Q: What surface does this binder cover?

A: It lies across a largely acidic face of a DUF3140 domain-containing protein from Actinomycetes, formed by two helical stretches and a loop near the chain's end.

Q: Here is the target: MTDHADPGVDMLWEEFHRVVNMSSDELRSWLLTSASGEEGFRSSPDLGVAELGRRVLHVLAKRKGDLTSADVETMNRVVDLVEERRSGAPADAGGRDEWRRELMSVGHDPLRPSGFDSLE

And the starting design, a 63-residue minibinder: SEDEEEERYRRRLHYAIKFLKKMRRNGDESEFDRRMKRRAKRYFKYYAKRFPDDEEVIDFLAQ

Computed backbone of the complex, before any changes:
Amino acid sequence: MTDHADPGVDMLWEEFHRVVNMSSDELRSWLLTSASGEEGFRSSPDLGVAELGRRVLHVLAKRKGDLTSADVETMNRVVDLVEERRSGAPADAGGRDEWRRELMSVGHDPLRPSGFDSLE
Amino acid sequence: SEDEEEERYRRRLHYAIKFLKKMRRNGDESEFDRRMKRRAKRYFKYYAKRFPDDEEVIDFLAQ
Repeated sequence: MTDHADPGVDMLWEEFHRVVNMSSDELRSWLLTSASGEEGFRSSPDLGVAELGRRVLHVLAKRKGDLTSADVETMNRVVDLVEERRSGAPADAGGRDEWRRELMSVGHDPLRPSGFDSLE
Repeated sequence: SEDEEEERYRRRLHYAIKFLKKMRRNGDESEFDRRMKRRAKRYFKYYAKRFPDDEEVIDFLAQ
């Protein structure tokens, strides 16, 4: 990995920590609860998103200097997912519940006021 | 606080400028670079207007 003065990774690191607005403990608890189905059978995140969420936990435990190319891809996938899902937020209550659950599975709670604003 | 939020916005803007300068010099040959270039352009468009007297912004636009 390019060490100092890698502005692409610097920018991605900043973006990742902006969109991941749940603590490691919160995300871990959410993933365990969602895997058990306690949130409802229709609302269970798919295995791909839950796996991405577990990779987020791994990245959150690292220093920027310790990132691997796999970590960089994890951050990139998370930022892309959050941007895509927020641009298409559903209007109905049921759809918004599923939408929120999917985003929380990667560490982003869209209902938090300090989470994801100013995209416009 | 407002000062802390402003510093975060300015930091994001400066990272975007640094990346776009790198792309001017080297080009964007990889998918990662193209993806990040799109993000950096959005960040610049969104944040630069909040800091019109920022030296990095002025310098970047003078290019």

What is the evidence for each outcome?

A: Every structure and binding outcome here comes from prediction, and none from measurement.

Q: Binder Tyr15, in helix 1, rests against target Asp10, Met11 and Glu14. Is binding impaired by tyrosine 15 to aspartate?

A: Yes, predicted binding is impaired, and no reliable bound arrangement emerges. The edit probably trades useful ring packing for repulsion from two acids.

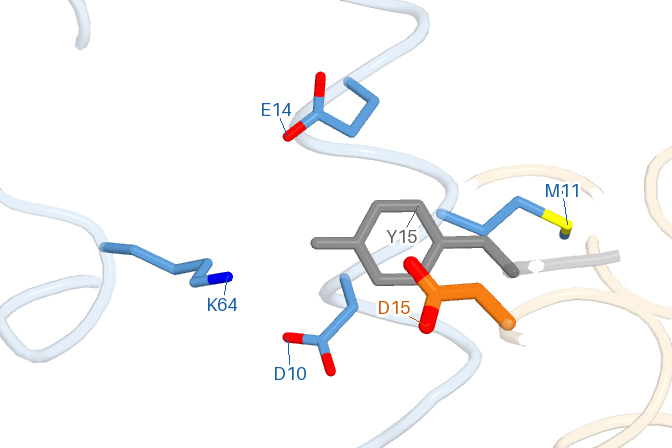
Tyrosine 15 to aspartate, with the old side chain gray, the new one orange, and target Asp10, Met11, Glu14 and Lys64 blue. These views use one predicted model apiece and draw its polar contacts as dashes; the description keeps to bonds found in a majority of the models.

Q: The binder's terminal Gln63 has no steady target contact. Glutamine 63 to glutamate: good idea or bad for binding?

A: Neither, really. Predicted binding holds steady. Glutamate finds no partner either, and the starting design remains the incumbent, the best so far.

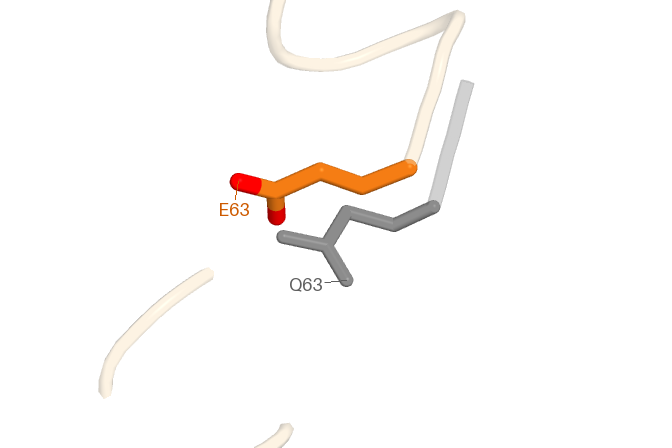
Glutamine 63 to glutamate, with no target residue close enough to draw.

Q: Binder Arg8, in helix 1, also lacks a steady contact. Is the arginine 8 to tyrosine design predicted to bind more strongly?

A: No, it appears to bind more weakly. Its placement is uncertain, and the contacts do not explain the loss.

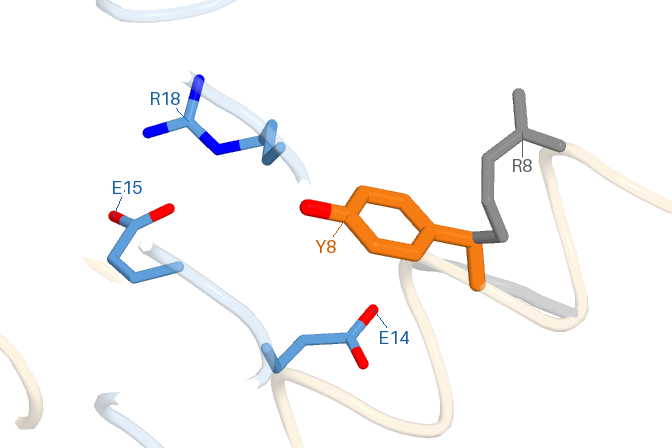
Arginine 8 to tyrosine, laid onto the earlier design's pose beside target Glu14, Glu15 and Arg18.

Q: Binder Phe19 touches target Pro7 and Gly8, while binder Arg35, in helix 2, forms salt bridges with target Glu73 and Asp80. Classify phenylalanine 19 to leucine plus arginine 35 to leucine: affinity-enhancing, affinity-reducing or neutral?

A: Strongly affinity-reducing in the prediction, with no dependable docking. Losing the ring, the bridges or both could be responsible.

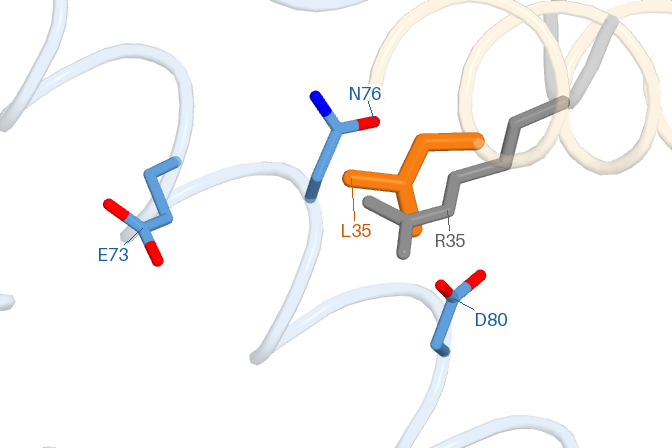
Arginine 35 to leucine, with target Glu73, Asn76 and Asp80.

Q: At that same bridging position, does arginine 35 to lysine alone bind more tightly than the incumbent?

A: No, about as tightly, as modelled, so it is not kept. Lysine bridges only target Asp80, and binder Phe32 gains contact with target Leu12. A positive charge may be enough here.

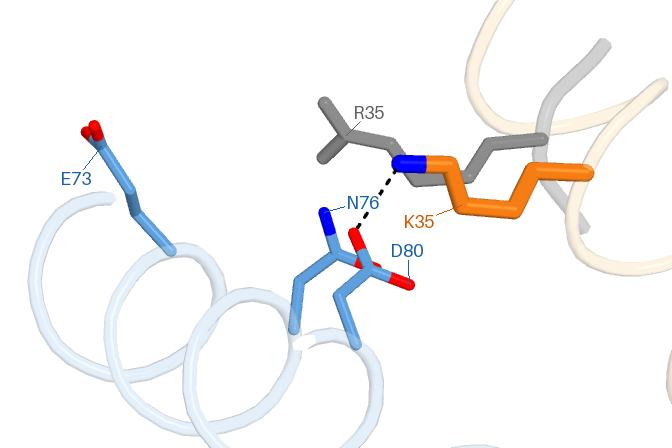
Arginine 35 to lysine, with target Glu73, Asn76 and Asp80.

Q: Binder Arg12, in helix 1, bridges target Glu14 but lies against the like charge of target Arg18. Tell me whether arginine 12 to aspartate improves affinity.

A: No, predicted affinity drops, and the binder cannot be placed confidently. Aspartate may simply exchange repulsion from Arg18 for repulsion from Glu14.

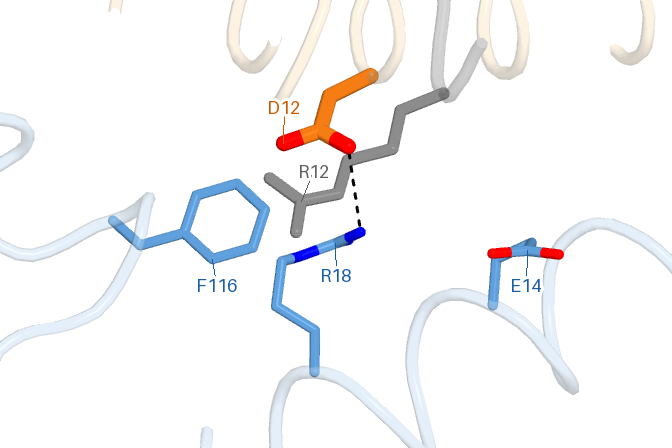
Arginine 12 to aspartate, with target Glu14, Arg18 and Phe116.

Q: Binder Asp3 has no steady contact. Is binding impaired by aspartate 3 to glutamate together with arginine 12 to valine?

A: Not at all; predicted binding is greatly enhanced, making this the incumbent. Binder Val12 sits against target Glu14, while binder Glu3 stays free. Binder Arg8 reaches target Arg18, and binder Tyr43 moves its hydrogen bond from target Glu15 to Glu83. A small neutral residue plausibly suits a spot between opposite charges, though neither edit is tested alone.

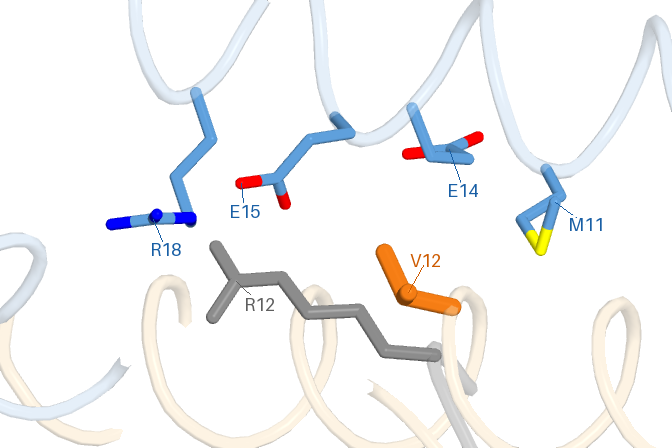
Arginine 12 to valine, with target Met11, Glu14, Glu15 and Arg18.

Q: Binder Arg39, in helix 2, touches target Met11 and Val79, hydrogen-bonds to Asn76 and bridges Asp80. Arginine 39 to asparagine: good idea or bad?

A: Bad idea; predicted binding drops sharply. Asparagine only grazes target Met11 and Asp80, probably lacking both the reach and the charge for this site.

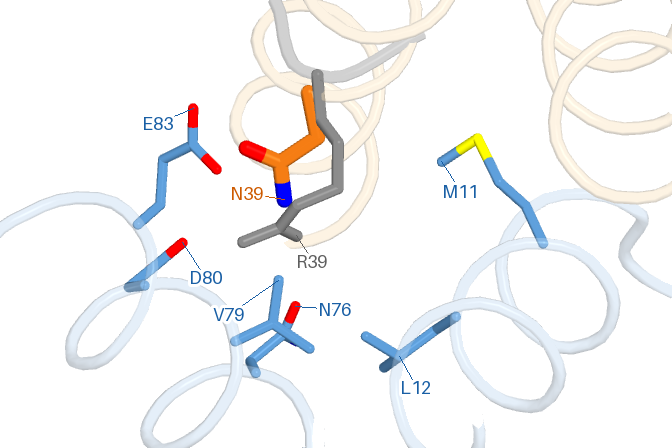
Arginine 39 to asparagine, with target Met11, Asn76, Val79 and Asp80.

Q: Binder Glu5, early in helix 1, just brushes the target loop at Ser114 and Gly115. Is the glutamate 5 to glycine design predicted to bind more strongly?

A: Yes, it appears to, and it becomes the incumbent. Glycine itself hardly meets the target, but binder Arg8 gains target His17, binder Ala16 gains target Met11, and binder Tyr9 shifts from target Gly115 to Leu119. The benefit may come indirectly from this resettling.

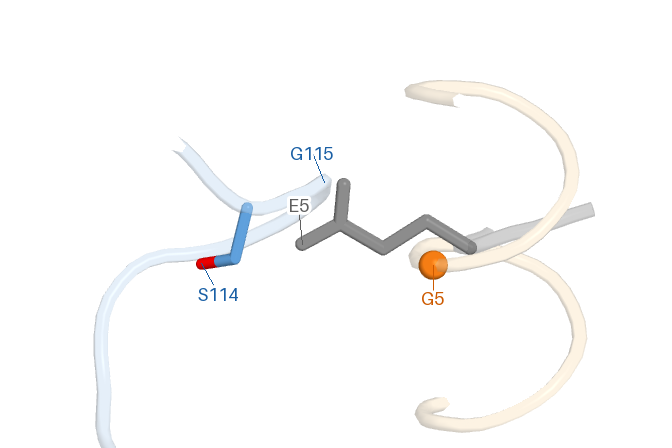
Glutamate 5 to glycine, with target Ser114 and Gly115.

Q: Binder Arg8 now bridges target Glu14 and touches His17 and Arg18. Does the arginine 8 to tyrosine design bind more tightly than this incumbent?

A: No, far less tightly in the prediction. Tyrosine hydrogen-bonds to target Glu15 and the Glu14 backbone, but binder Val12 loses both residues and binder Tyr9 loses target Arg18. The ring may displace its neighbours.

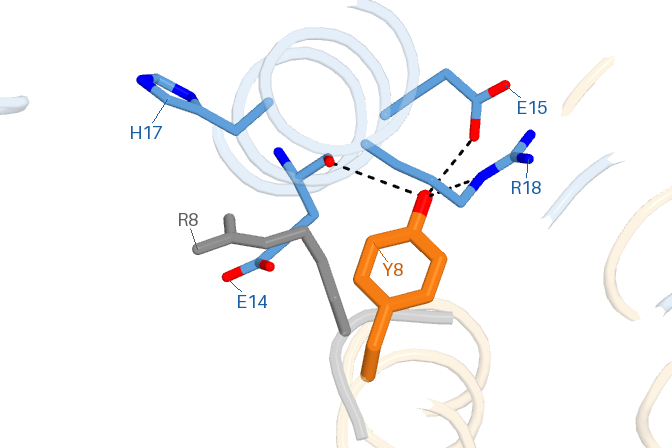
Arginine 8 to tyrosine, with target Glu14, Glu15, His17 and Arg18.

Q: Binder Arg42, in helix 2, bridges target Glu83. Tell me whether arginine 42 to lysine improves affinity.

A: Yes, predicted affinity improves, and this is the new incumbent. Lysine keeps the bridge. Binder Phe32 and Met36 gain target Gly8 and Leu12 respectively, while binder Arg8 loses its bridge to target Glu14. The local contact does not explain the gain; a subtle repacking might.

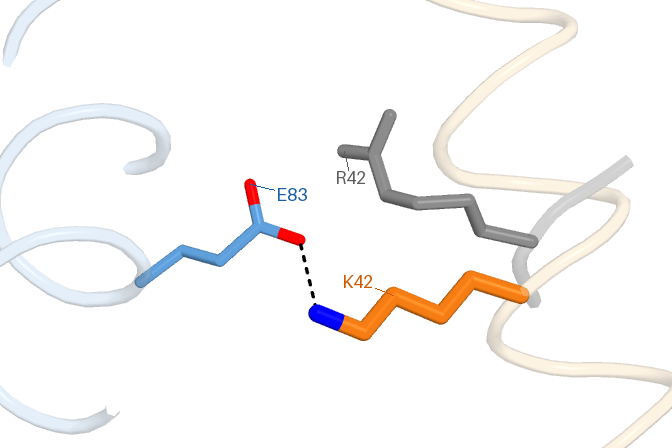
Arginine 42 to lysine, with target Glu83.

Q: Binder Tyr15 still covers target Asp10, Met11 and Glu14. Is binding impaired by tyrosine 15 to aspartate in this setting?

A: Yes, predicted binding is severely impaired, with no trustworthy placement. Again, a short acid seems ill suited to a methionine flanked by acids.

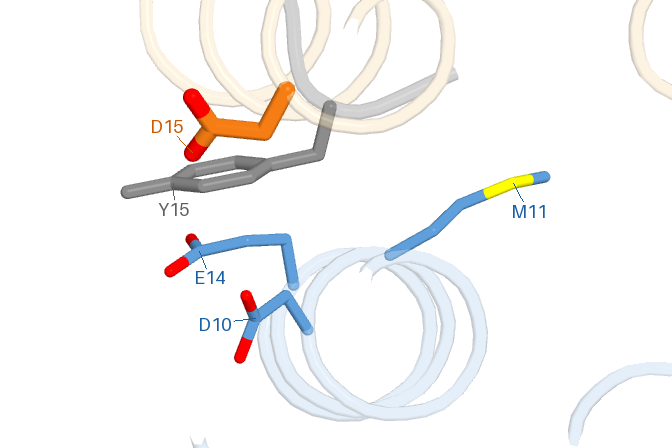
Tyrosine 15 to aspartate, laid onto the earlier design's pose beside target Asp10, Met11 and Glu14.

Q: Binder Arg8 now hydrogen-bonds to the backbone of target His17 and leans on Arg18. Arginine 8 to tyrosine here: good idea or bad?

A: Bad idea; computed binding falls steeply. Tyrosine hydrogen-bonds to target Glu15 and Arg18, yet binder Glu6, Tyr9 and Val12 each lose a contact. Its new bonds apparently come at the expense of packing along helix 1.

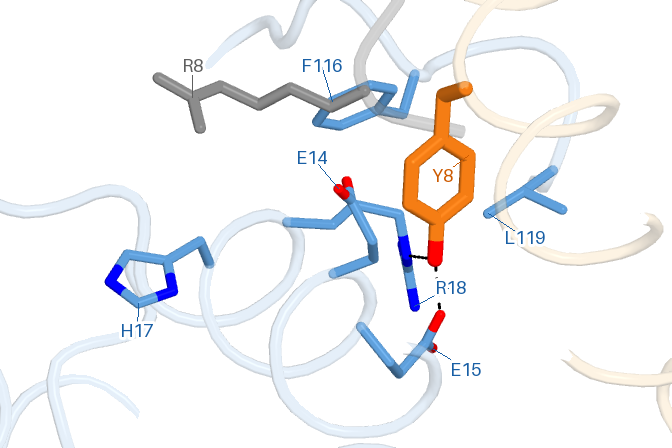
Arginine 8 to tyrosine, with target Glu14, Glu15, His17 and Arg18.

Q: Binder Lys18, in helix 1, only skims target Pro7. Is the lysine 18 to alanine design predicted to bind more strongly?

A: No, it appears weaker. Alanine settles against Pro7, but binder Glu6 loses target Phe116 and binder Ala16 loses target Met11. Even a peripheral residue may influence how the helix sits.

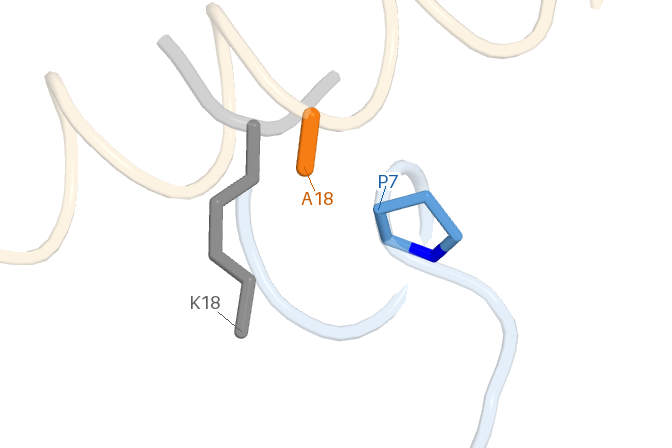
Lysine 18 to alanine, with target Pro7.

Q: Binder Met36, in helix 2, nestles against target Met11 and Leu12. How would you classify methionine 36 to leucine?

A: Strongly affinity-reducing, as modelled. Leucine touches target Gly8 instead. Its branched side chain probably cannot reach where flexible methionine does.

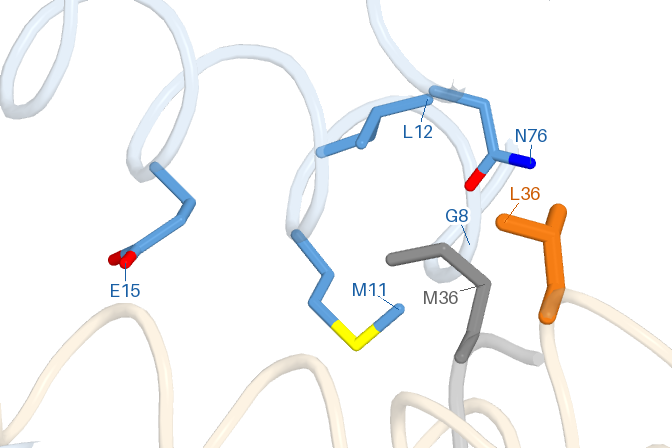
Methionine 36 to leucine, with target Gly8, Met11 and Leu12.

Q: Binder Arg39 now bridges target Glu15 and Asp80, hydrogen-bonds to Asn76 and touches Val79. Does the arginine 39 to phenylalanine design bind more tightly than the incumbent?

A: No, it is expected to bind far less tightly. Of those contacts, the ring keeps only Val79. Taken with the asparagine result, this suggests that neither bulk nor polarity replaces a long, positive side chain.

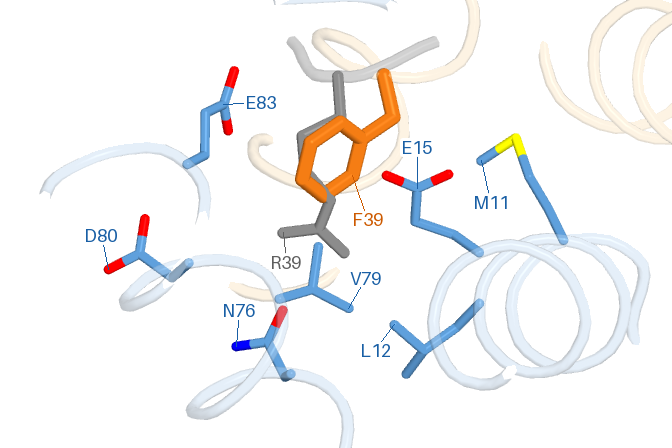
Arginine 39 to phenylalanine, with target Glu15, Asn76, Val79 and Asp80.

Q: Binder Arg8 meets target His17 and Arg18; binder Arg35 meets target Glu73, Asn76 and Asp80. Tell me whether arginine 8 to tyrosine plus arginine 35 to lysine improves affinity.

A: No, predicted affinity drops greatly. Tyrosine contacts target Glu14 and Arg18, while lysine forms no bridge. The tyrosine is costly alone and could account for this, leaving lysine's share unclear.

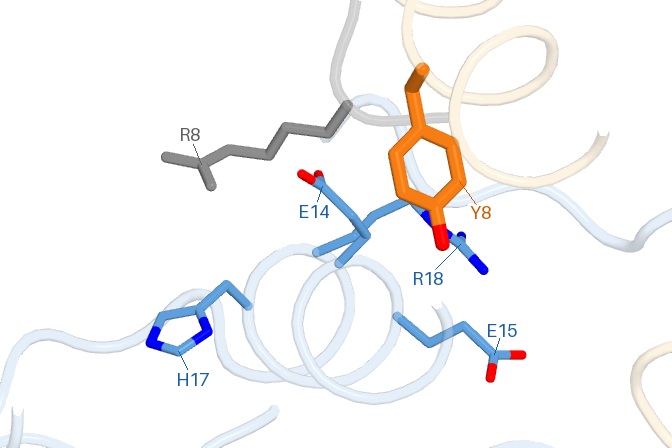
Arginine 8 to tyrosine, with target Glu14, Glu15, His17 and Arg18.

Q: Binder Met36 lies on target Met11 and Leu12, and binder Arg50, late in helix 2, grazes target Phe116. Is binding impaired by methionine 36 to leucine plus arginine 50 to histidine?

A: Yes, predicted binding is impaired. Histidine has no steady contact, and leucine touches target Gly8 and Met11 but misses Leu12. Keeping Met11 may be why the loss is milder than with leucine alone.

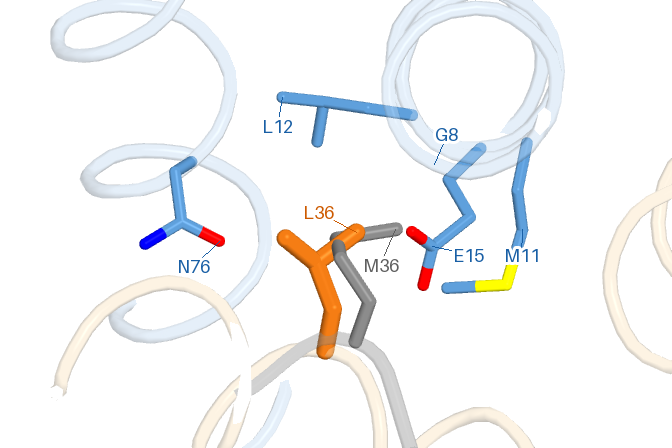
Methionine 36 to leucine, with target Gly8, Met11 and Leu12.

Q: Binder Glu29, in a loop, has no steady partner, while binder Arg8 holds target His17 and Arg18. Arginine 8 to tyrosine plus glutamate 29 to lysine: good idea or bad?

A: Bad idea; predicted binding falls a long way. Tyrosine now rests on target Phe116, and lysine finds no partner. Binder Tyr9 and Val12 again lose contacts, so the tyrosine is the likelier cause.

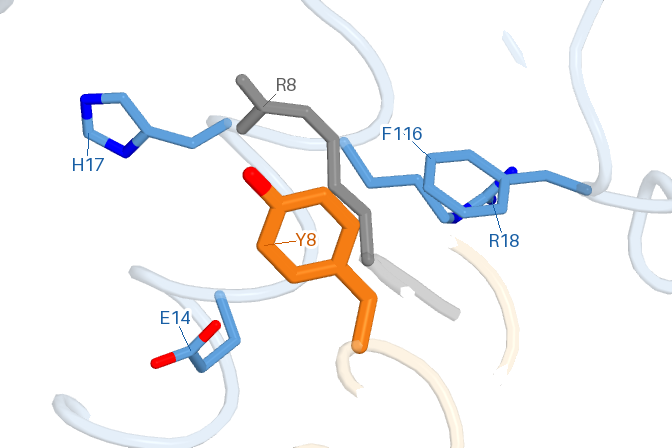
Arginine 8 to tyrosine, with target Glu14, His17, Arg18 and Phe116.

Q: Which design comes out best overall?

A: The incumbent carrying aspartate 3 to glutamate, glutamate 5 to glycine, arginine 12 to valine and arginine 42 to lysine. It is predicted to bind far better than the start, with a confidently modelled interface.

Its sequence is: SEEEGEERYRRVLHYAIKFLKKMRRNGDESEFDRRMKRRAKKYFKYYAKRFPDDEEVIDFLAQ

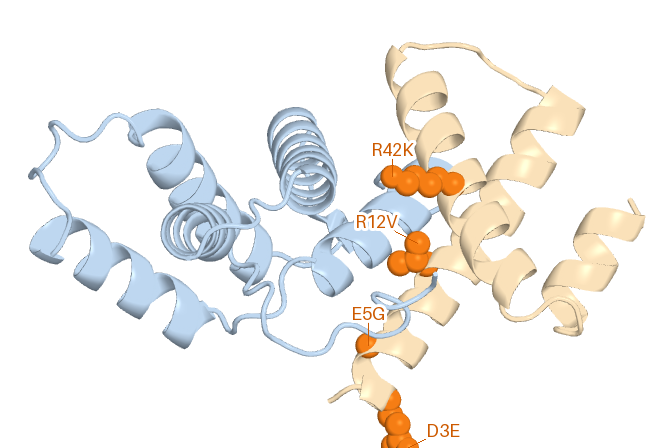
The final complex, with the target pale blue, the binder pale orange and the side chains that differ from the start as orange spheres.

Q: What does this target want from a binder?

A: The predictions favor close packing bordered by positive charge. Binder Tyr15, Phe19, Phe32 and Met36 cover the target's stretch from Pro7 to Leu12, and binder Tyr9, Tyr46, Tyr47 and Phe51 gather around target Phe116. Of these, only Tyr15 and Met36 are tested individually.

Along helix 2, binder Arg35, Arg38, Arg39 and Lys42 meet the target's acidic Glu15, Glu73, Asp80 and Glu83, with arginine preferred at 39 and lysine at 42. In helix 1, the predictions favor glycine at 5, arginine at 8, lysine at 18 and probably a small neutral residue at 12.

They disfavor aspartate at binder positions 12 and 15, tyrosine at 8, leucine at 36, and uncharged replacements at 39.